# Recognition of a DNA alkylation repair enzyme by a helical minibinder

The target was a DNA alkylation repair enzyme from the Terrabacteria group, possibly a single domain of it, with the sequence: MNAKEIIQIFYENGNEELAEPMAKYMRNRFEFLGIKSPKRKEISKEFIKEAKKTKRIDWGFVEKLWTLTEREFQYLACDYLRAMKKFLVEEDLEKLKDLVITKSWWDTVDSLDQTIGSINFPSDYIDEEMLKWSEDENFWLRRVAINHQRPRKDKTNTILLEKILKNNLNQTEFFINKAMGWALREYSKTDSKWVSDFILENKEGLSNLTIREASKYLD

The starting design was an 87-residue minibinder with the sequence: MSAAEALERVAEIIGGDDERIQEAFQDFFDIYVANNHGAEAVDAFHAAPEPSPQDKADLREAASFYLPFYGDGKTDADKLARVDELL

Predicted complex (target, then binder):
């Protein structure tokens, strides 16, 4: 199954009755074919299985999907990259950055953040780039930087986490304050004292939203 | 029941035994509220001693929007019915 065939299959599996509510949920920022996640994974399963056998990322395919109108094509690109993440190299980060900042919304950004965080882990290069992203004017890049370590548990680089979070104190942007709360909540499952200390030391710069989320599992 | 407790119980219906899905729904609900009513409405929801009629409508609608993206496609209608019964 080639790239043109999977794109055609997506068009053929659209459902107009679902497209409208799915678009409304994304604040009508994007058009939808109307393919729910279970069906999207079902119809793409064979394509992704064959793609993994190639052991290399087809960036032309990813870029094509990102240009298509309907949002499920960007979801397919995210699913493809996640399945293919073992084949990503540090040089691919610039292409991933372009995806994060293009057609940006939380649905794609929060899929890409895990994929980015997995590149050659542990990687000094990715760590240095995430610190730079944490200061970017584009808050979607800052959100990726805040969240890219979320699944790492006891392998979390807490020096990097602290720097990234401090770079994002005093924010009014909901998506940043929510991301900081999410990252702190997740890490509190591994080291609740570290998170408690961080909140106490930085309380003035943290939003109520961040503190509430970060404190969910603290005593 | 506080508004926050109502959210937790809806999240339990949506996620079942999967605590990751329960958390994901709660995070999604905050985004839903922020998108529809503004960021300060999120704080107001979590401070409310009881869910308002609007809070109940938001919980129901957020559940109905969440399931097309993350639901199993098989138990979605049953889960929505249980949410309606709870609220």
């Amino acid at each position: 199954m080639n790239a043109k065939e999977i794109i055609q299959i997506f068009y053929e599996n659209g459902n107009e009755e679902l497209a409208e509510p799915m678009a409304k949920y994304m604040r009508n920022r994007f058009e939808f074919l109307g393919i729910k996640s279970p069906k999207r994974k079902e119809i793409s399963k064979e394509f992704i299985k064959e793609a993994k056998k190639t052991k290399r990322i087809d960036w032309g395919f990813v870029e094509k999907l990102w240009t298509l109108t309907e949002r499920e094509f960007q979801y397919l690109a995210c699913d493809y990259l996640r399945a293919m993440k073992k084949f990503l190299v540090e040089e691919d980060l610039e292409k991933l950055k372009d995806l994060v900042i293009t057609k940006s919304w939380w649905d794609t950004v929060d899929s890409l953040d895990q994929t980015i965080g997995s590149i050659n882990f542990p990687s000094d290069y990715i760590d240095e780039e995430m610190l730079k992203w944490s200061e970017d004017e584009n808050f979607w890049l800052r959100r990726v930087a805040i969240n890219h370590q979320r699944p790492r548990k006891d392998k979390t680089n807490t020096i990097l986490l602290e720097k990234i979070l401090k770079n994002n104190l005093n924010q009014t942007e909901f998506f940043i304050n929510k991301a900081m709360g999410w990252a702190l909540r997740e890490y509190s499952k591994t080291d609740s004292k570290w998170v408690s200390d961080f909140i106490l030391e930085n309380k003035e710069g943290l939003s109520n939203l961040t503190i509430r989320e970060a404190s969910k599992y603290l005593d | 029941m506080s508004a926050a407790e109502a959210l937790e119980r809806v999240a339990e219906i949506i996620g079942g035994d999967d605590e990751r899905i329960q958390e994901a729904f709660q995070d999604f609900f905050d985004i839903y509220v922020a998108n529809n009513h503004g960021a300060e409405a999120v704080d107001a929801f979590h401070a409310a001693p009881e869910p308002s009629p609007q809070d109940k409508a938001d919980l129901r609608e957020a559940a109905s929007f969440y399931l097309p993206f993350y639901g199993d496609g098989k138990t979605d209608a049953d889960k929505l019915a249980r949410v309606d019964e709870l609220l």

The site combined aromatic and charged surfaces. On the target, Met22, Tyr25, Met26 and Phe32 formed a hydrophobic patch that met helix 4 of the binder, while Trp106, Phe174 and Phe175 met Ile31 of binder helix 2. The target's Lys178, Arg185, Lys189 and Arg212 paired with acidic side chains on binder helices 2 and 3.

All structures and binding outcomes described here were computed, and none was measured. Each variant carried one substitution and was compared with its parent, the best design up to that point.

## The aromatic surfaces and their margins

Predicted binding after Ala39→Ser was weaker. Ala39, in binder helix 3, rested against the ring of target Phe174, and serine kept that contact. A hydroxyl group is costly to remove from water unless it finds a hydrogen-bonding partner, so serine may have suited this nonpolar surface less well. The hydrogen bond from binder Gln26 to target Lys216 also disappeared and could have contributed. Alanine was retained.

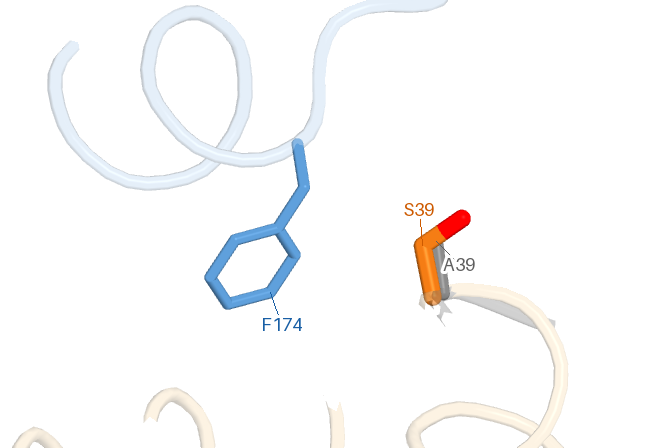
Ala39→Ser beside target Phe174, with the old side chain in gray, the new one in orange and the target residue in blue. The close-ups each come from a single predicted structure, whose polar contacts are dashed; the text goes by what most predictions agree on, which may be fewer bonds.

In the Phe69→Ala variant, modelled recognition of the target was poorer. From binder helix 4, Phe69 had lain among target Met22, Tyr25, Met26, Phe32 and Tyr75, with its backbone hydrogen-bonded to Ser37. Alanine only grazed target Met22, Lys36 and Ser37. Elsewhere, binder Phe28 parted from target Trp106, and binder Asn35 lost its backbone hydrogen bond to target Arg27. Flexible methionines and aromatic rings make good surroundings for a phenyl group, and a methyl group probably left much of that space unfilled. Phe69 stayed.

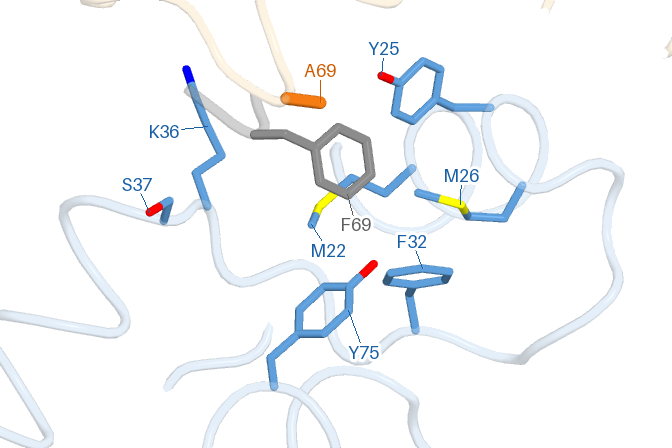
Phe69→Ala among target Met22, Tyr25, Met26, Phe32, Lys36, Ser37 and Tyr75.

Binding to the target under Glu61→Tyr was predicted to be severely impaired. Glu61, in binder helix 4, had no persistent contact with the target, and tyrosine merely brushed target Pro21, Lys24 and Tyr25. Binder Tyr32 and Phe65 gained contacts with target Tyr25 and Met22, respectively, while binder Gln26 lost its hydrogen bond to target Lys216. These modest changes did not explain so large a decline. The substitution was discarded.

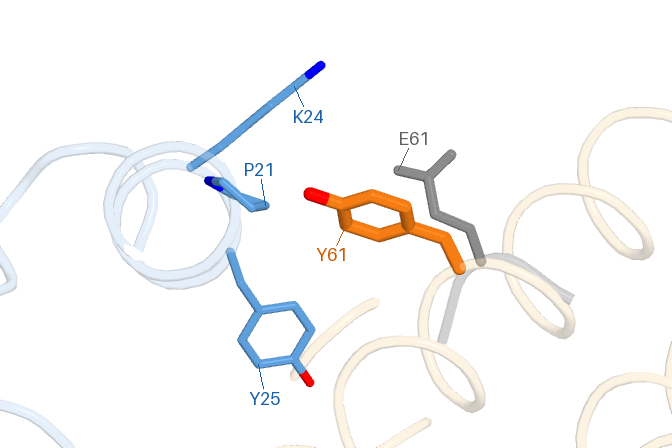
Glu61→Tyr near target Pro21, Lys24 and Tyr25.

## The charged flank and a binder loop

The computed effect of Glu23→Arg on binding, judged against the parent, was a large reduction. Glu23, in binder helix 2, had formed a salt bridge with target Lys189 and a hydrogen bond with Tyr217, despite lying close to the target's acidic Glu186. Arginine gave up both interactions. It paired with target Glu213 and lay against Arg185, but brought its positive charge close to both Arg185 and Lys216.

Binder Gln26 also lost its bond to target Lys216, while binder Asp76 gained a salt bridge with target Lys36. The new ion pairs apparently could not offset the lost interactions and the repulsion from a mainly basic surface. Glutamate was kept.

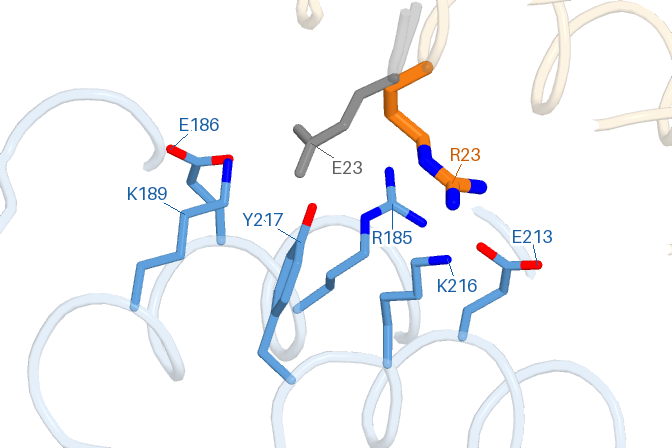
Glu23→Arg with target Arg185, Glu186, Lys189, Glu213, Lys216 and Tyr217.

Versus the parent, the Asp72→Asn variant was predicted to bind about equally well. This residue sat in a binder loop and made only glancing contact with target Pro38, whether as acid or amide. Its charge therefore seemed to contribute little to recognition, and the parent remained unchanged.

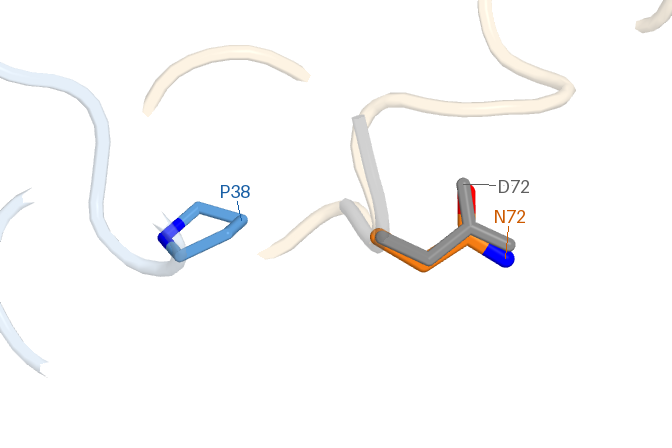
Asp72→Asn near target Pro38.

## Around target Phe174

Relative to the parent, Val42→Tyr made the modelled interaction with the target much weaker. Val42, in binder helix 3, had just reached target Phe174, Leu209 and Arg212. Tyrosine pressed against these residues and against Glu213, to which it also formed a hydrogen bond. Binder Tyr32 and Phe65 gained contacts with target Tyr25 and Pro21, respectively.

However, binder Ile31 lost its packing against target Phe174 and Phe175. The bulky ring may have made its own contacts at the expense of a better fit that already existed. Valine was retained.

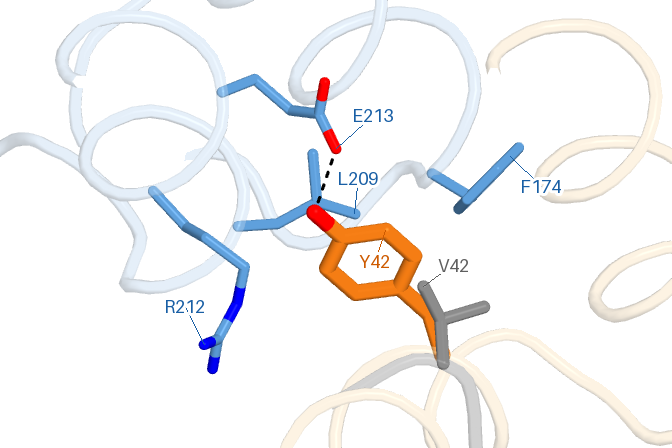
Val42→Tyr with target Phe174, Leu209, Arg212 and Glu213.

Binding after Ala34→Leu was predicted to be much weaker. Ala34, in binder helix 2, sat against target Phe174, and leucine extended that contact to Phe175. Binder Asn35 gained a hydrogen bond to the backbone of target Tyr25 and binder Phe65 met target Pro21, but binder Phe28 separated from target Trp106. The extra bulk plausibly changed how the helix was seated, although the contacts alone did not account for the size of the loss. Alanine stayed.

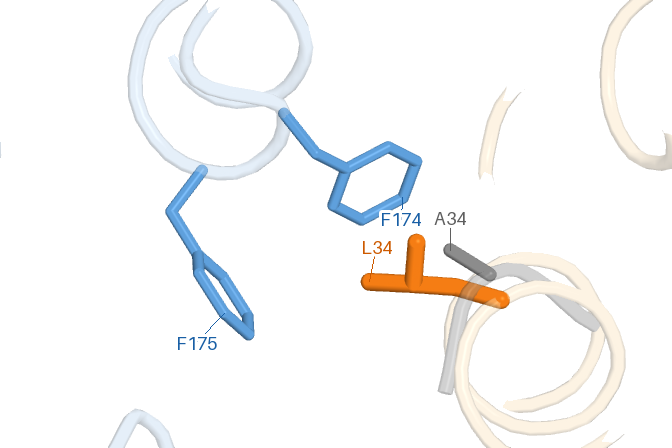
Ala34→Leu beside target Phe174 and Phe175.

## Along the target's Tyr25 helix and the adjoining loop

In the Phe65→Leu variant, predicted recognition of the target was better. Phe65, in binder helix 4, had leaned on target Tyr25. Leucine preserved that contact and also reached Lys24. Nearby, binder Tyr66 came against target Tyr25, binder Pro68 met target Pro21, and binder Phe69 formed a hydrogen bond with target Ser37, backbone to backbone. Binder Asn35 lost its backbone bond to target Arg27.

A smaller, branched side chain may have let helix 4 settle more snugly while keeping the surface hydrophobic. This variant became the parent.

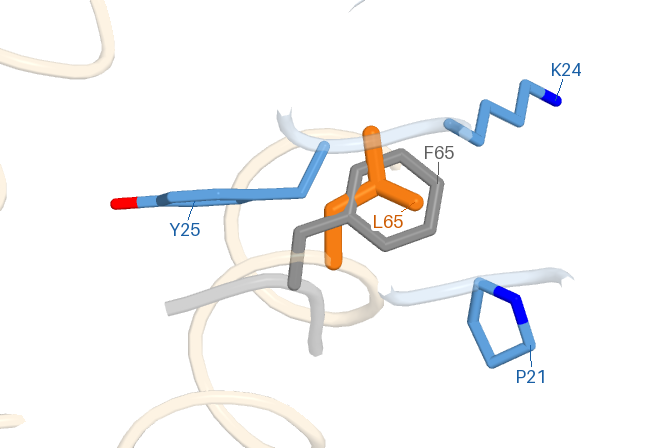
Phe65→Leu with target Pro21, Lys24 and Tyr25.

Computed binding to the target under Asn35→Asp was impaired. Asn35, in binder helix 2, lay against target Arg27, and aspartate added a salt bridge to that contact. Binder Asp30 also gained contact with target Phe174. Against this, the binder lost the packing of Phe28 on target Trp106, the hydrogen bond from Gln26 to target Lys216, and the bond between the backbones of Phe69 and target Ser37. A salt bridge must repay the cost of partly dehydrating its charges, and this one perhaps yielded too little to cover the losses elsewhere. Asparagine was kept.

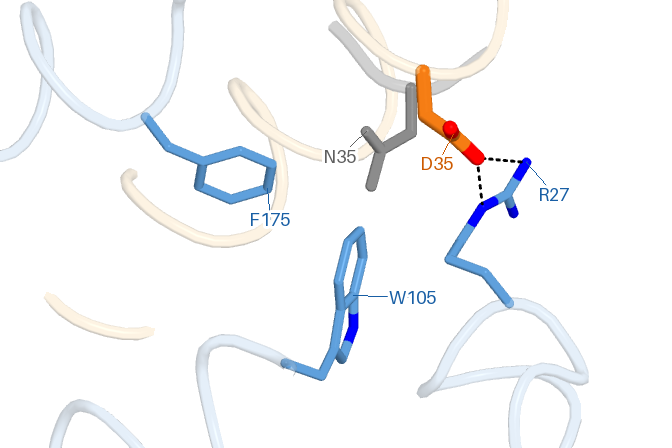
Asn35→Asp with target Arg27, Trp105 and Phe175.

The predicted effect of Pro68→Val on binding, judged against the parent, was an improvement. In the parent, Pro68 of binder helix 4 rested on target Pro21. Valine spread across target Leu18, Pro21 and Met22, and its backbone formed a hydrogen bond with Lys36. Binder Phe28 gained a backbone hydrogen bond to target Tyr25, and binder Tyr32 came against the same residue. In exchange, binder Phe28, Leu65 and Tyr66 lost contacts with target Trp106, Lys24 and Tyr25, respectively.

Broader hydrophobic coverage and release from proline's backbone constraint could both have helped, and this variant did not separate them. Val68 was carried forward with Leu65.

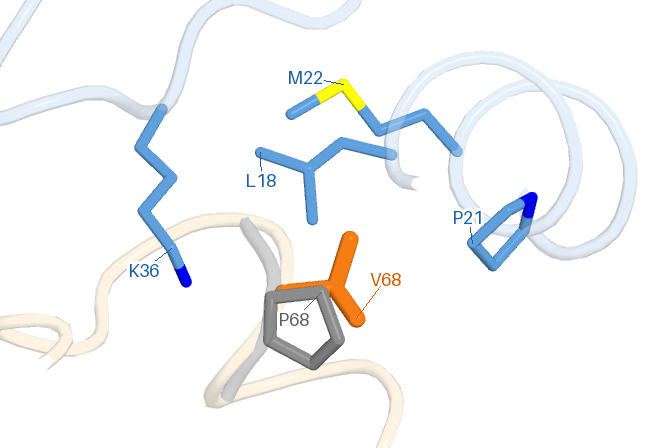
Pro68→Val with target Leu18, Pro21, Met22 and Lys36.

Versus this new parent, the Tyr32→Arg variant was predicted to bind worse. Tyr32, in binder helix 2, had lain against target Tyr25. Arginine lost that contact and placed a positive charge near target Arg27. Binder Val68 withdrew from target Leu18 and Met22, and binder Phe28 lost its backbone bond to Tyr25, although the contacts given up with Pro68→Val returned. Repulsion and the loss of aromatic packing may together have undone the parent's arrangement. Tyrosine was retained.

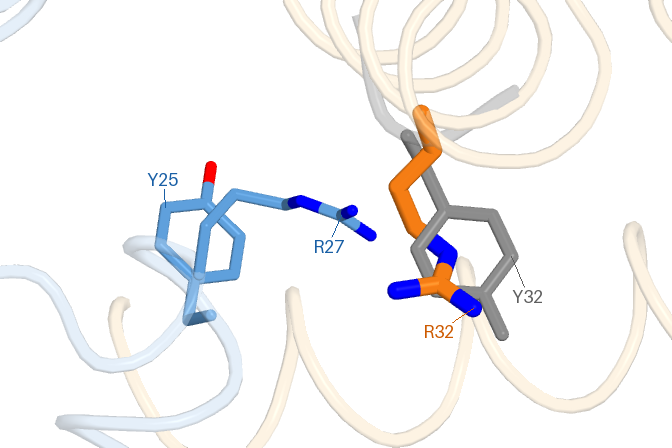
Tyr32→Arg beside target Tyr25 and Arg27.

## The early turns of binder helix 2

Relative to the parent, Arg20→Tyr made the computed interaction neither appreciably stronger nor weaker. Neither side chain held a lasting contact with the target, which probably explained why so large a chemical change mattered so little. The parent kept Arg20.

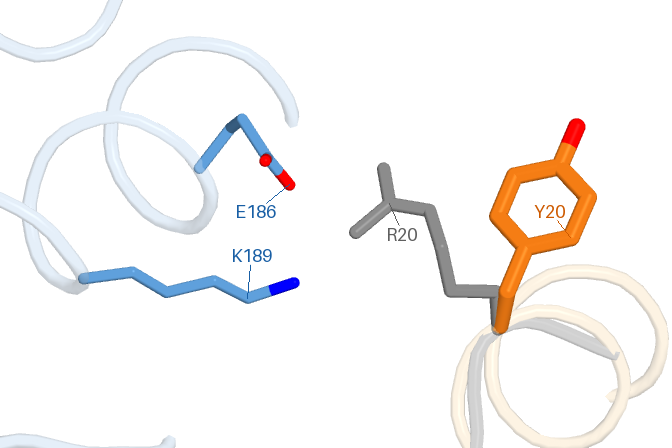
Arg20→Tyr shown with target Glu186 and Lys189.

Predicted binding after Asp27→Glu was about the same. Binder Asp27 had lain against target Lys178 and formed salt bridges with both Lys178 and Arg185, while sitting close to the target's acidic Glu213. The longer glutamate kept only the salt bridge to Lys178. Relief from the nearby like charge may have balanced the lost contacts. Because both residues were acidic, the comparison did not test whether the charge was needed. Aspartate stayed.

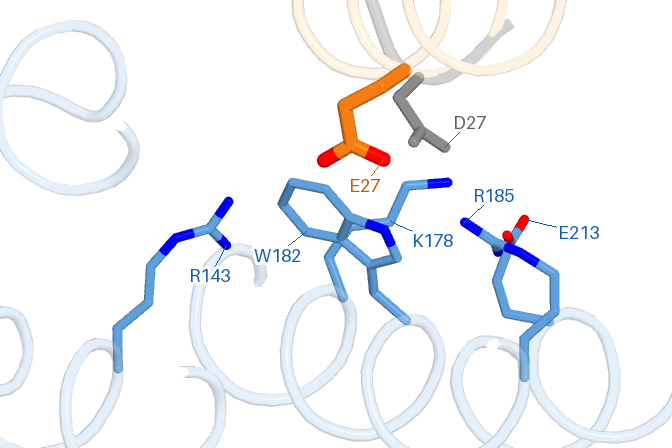
Asp27→Glu with target Arg143, Lys178, Trp182, Arg185 and Glu213.

In the Ile21→Val variant, modelled recognition of the target was essentially intact. Neither residue engaged the target consistently, and shortening the side chain by one carbon apparently left the binding face undisturbed. The substitution was not adopted.

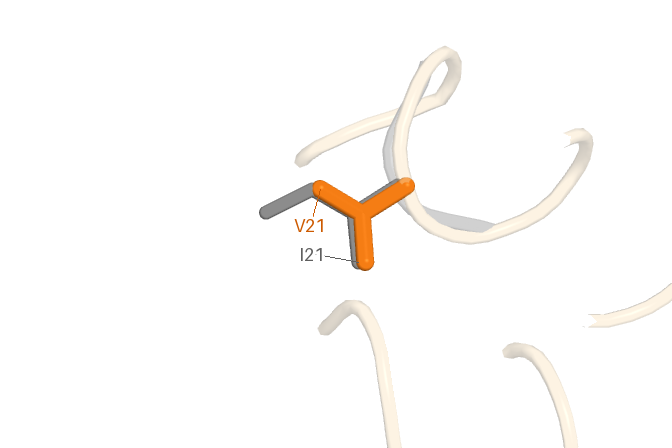
Ile21→Val in the binder, with no target residue close enough to be drawn.

## The backbone of binder helix 4

Binding to the target under Leu67→Val was predicted to be preserved. Binder residue 67 formed a hydrogen bond to target Lys36 through its backbone, which valine supplied just as leucine had. The neighboring backbone bond from binder Val68 to Lys36 was lost without an evident penalty. Leucine was retained.

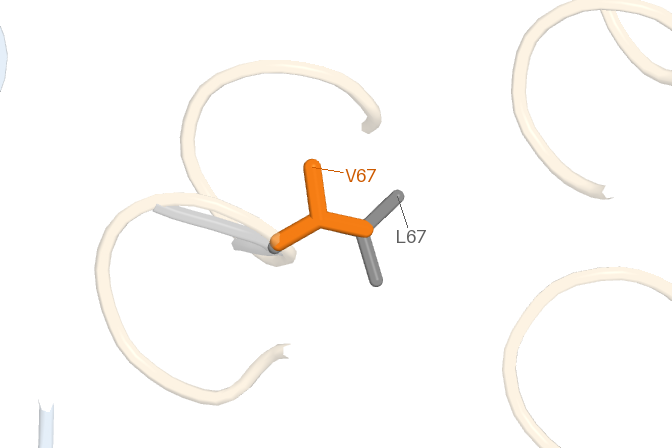
Leu67→Val in the binder, with no target residue near enough to appear.

## The interface as a whole

The best design combined Phe65→Leu/Pro68→Val. It was predicted to bind far better than the starting design, and its interface was modelled with confidence.

Its sequence was: MSAAEALERVAEIIGGDDERIQEAFQDFFDIYVANNHGAEAVDAFHAAPEPSPQDKADLREAASLYLVFYGDGKTDADKLARVDELL

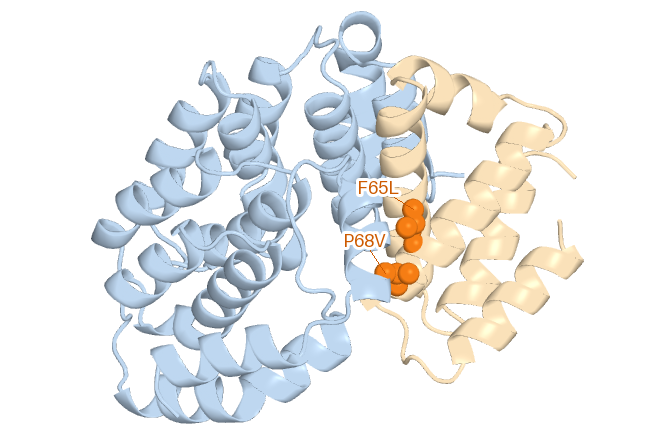
The final complex, with the target in pale blue, the binder in pale orange and the substituted side chains, Leu65 and Val68, as orange spheres.

The predictions favored a binder that covered the target's hydrophobic surface from Leu18 to Phe32 with side chains of well-matched size: leucine at binder position 65, valine at 68 and a large aromatic group at 69. Backbone hydrogen bonds to target Lys36 and Ser37 accompanied this packing, and binder Phe28 and Tyr32 added contacts with target Tyr25. Around target Phe174, where binder Ile31 also sat, the preference was for the small nonpolar Ala34, Ala39 and Val42.

On the charged flank, the predictions favored an acid at binder position 23, facing target Lys189, and accepted either acid at 27. Binder Asp30, Asp43 and Asp76 paired with target Lys178, Arg212 and Lys36, respectively, but were never varied. Positions 20, 21, 67 and 72 tolerated the substitution tried at each.

The predictions disfavored added bulk at binder positions 34 and 42, serine at 39, tyrosine at 61, aspartate at 35, removal of the ring at 69, and arginine at 23 or 32, near the target's own positive charges. Several of these variants gained local contacts while losing established ones, so a new contact alone was a poor guide to predicted binding.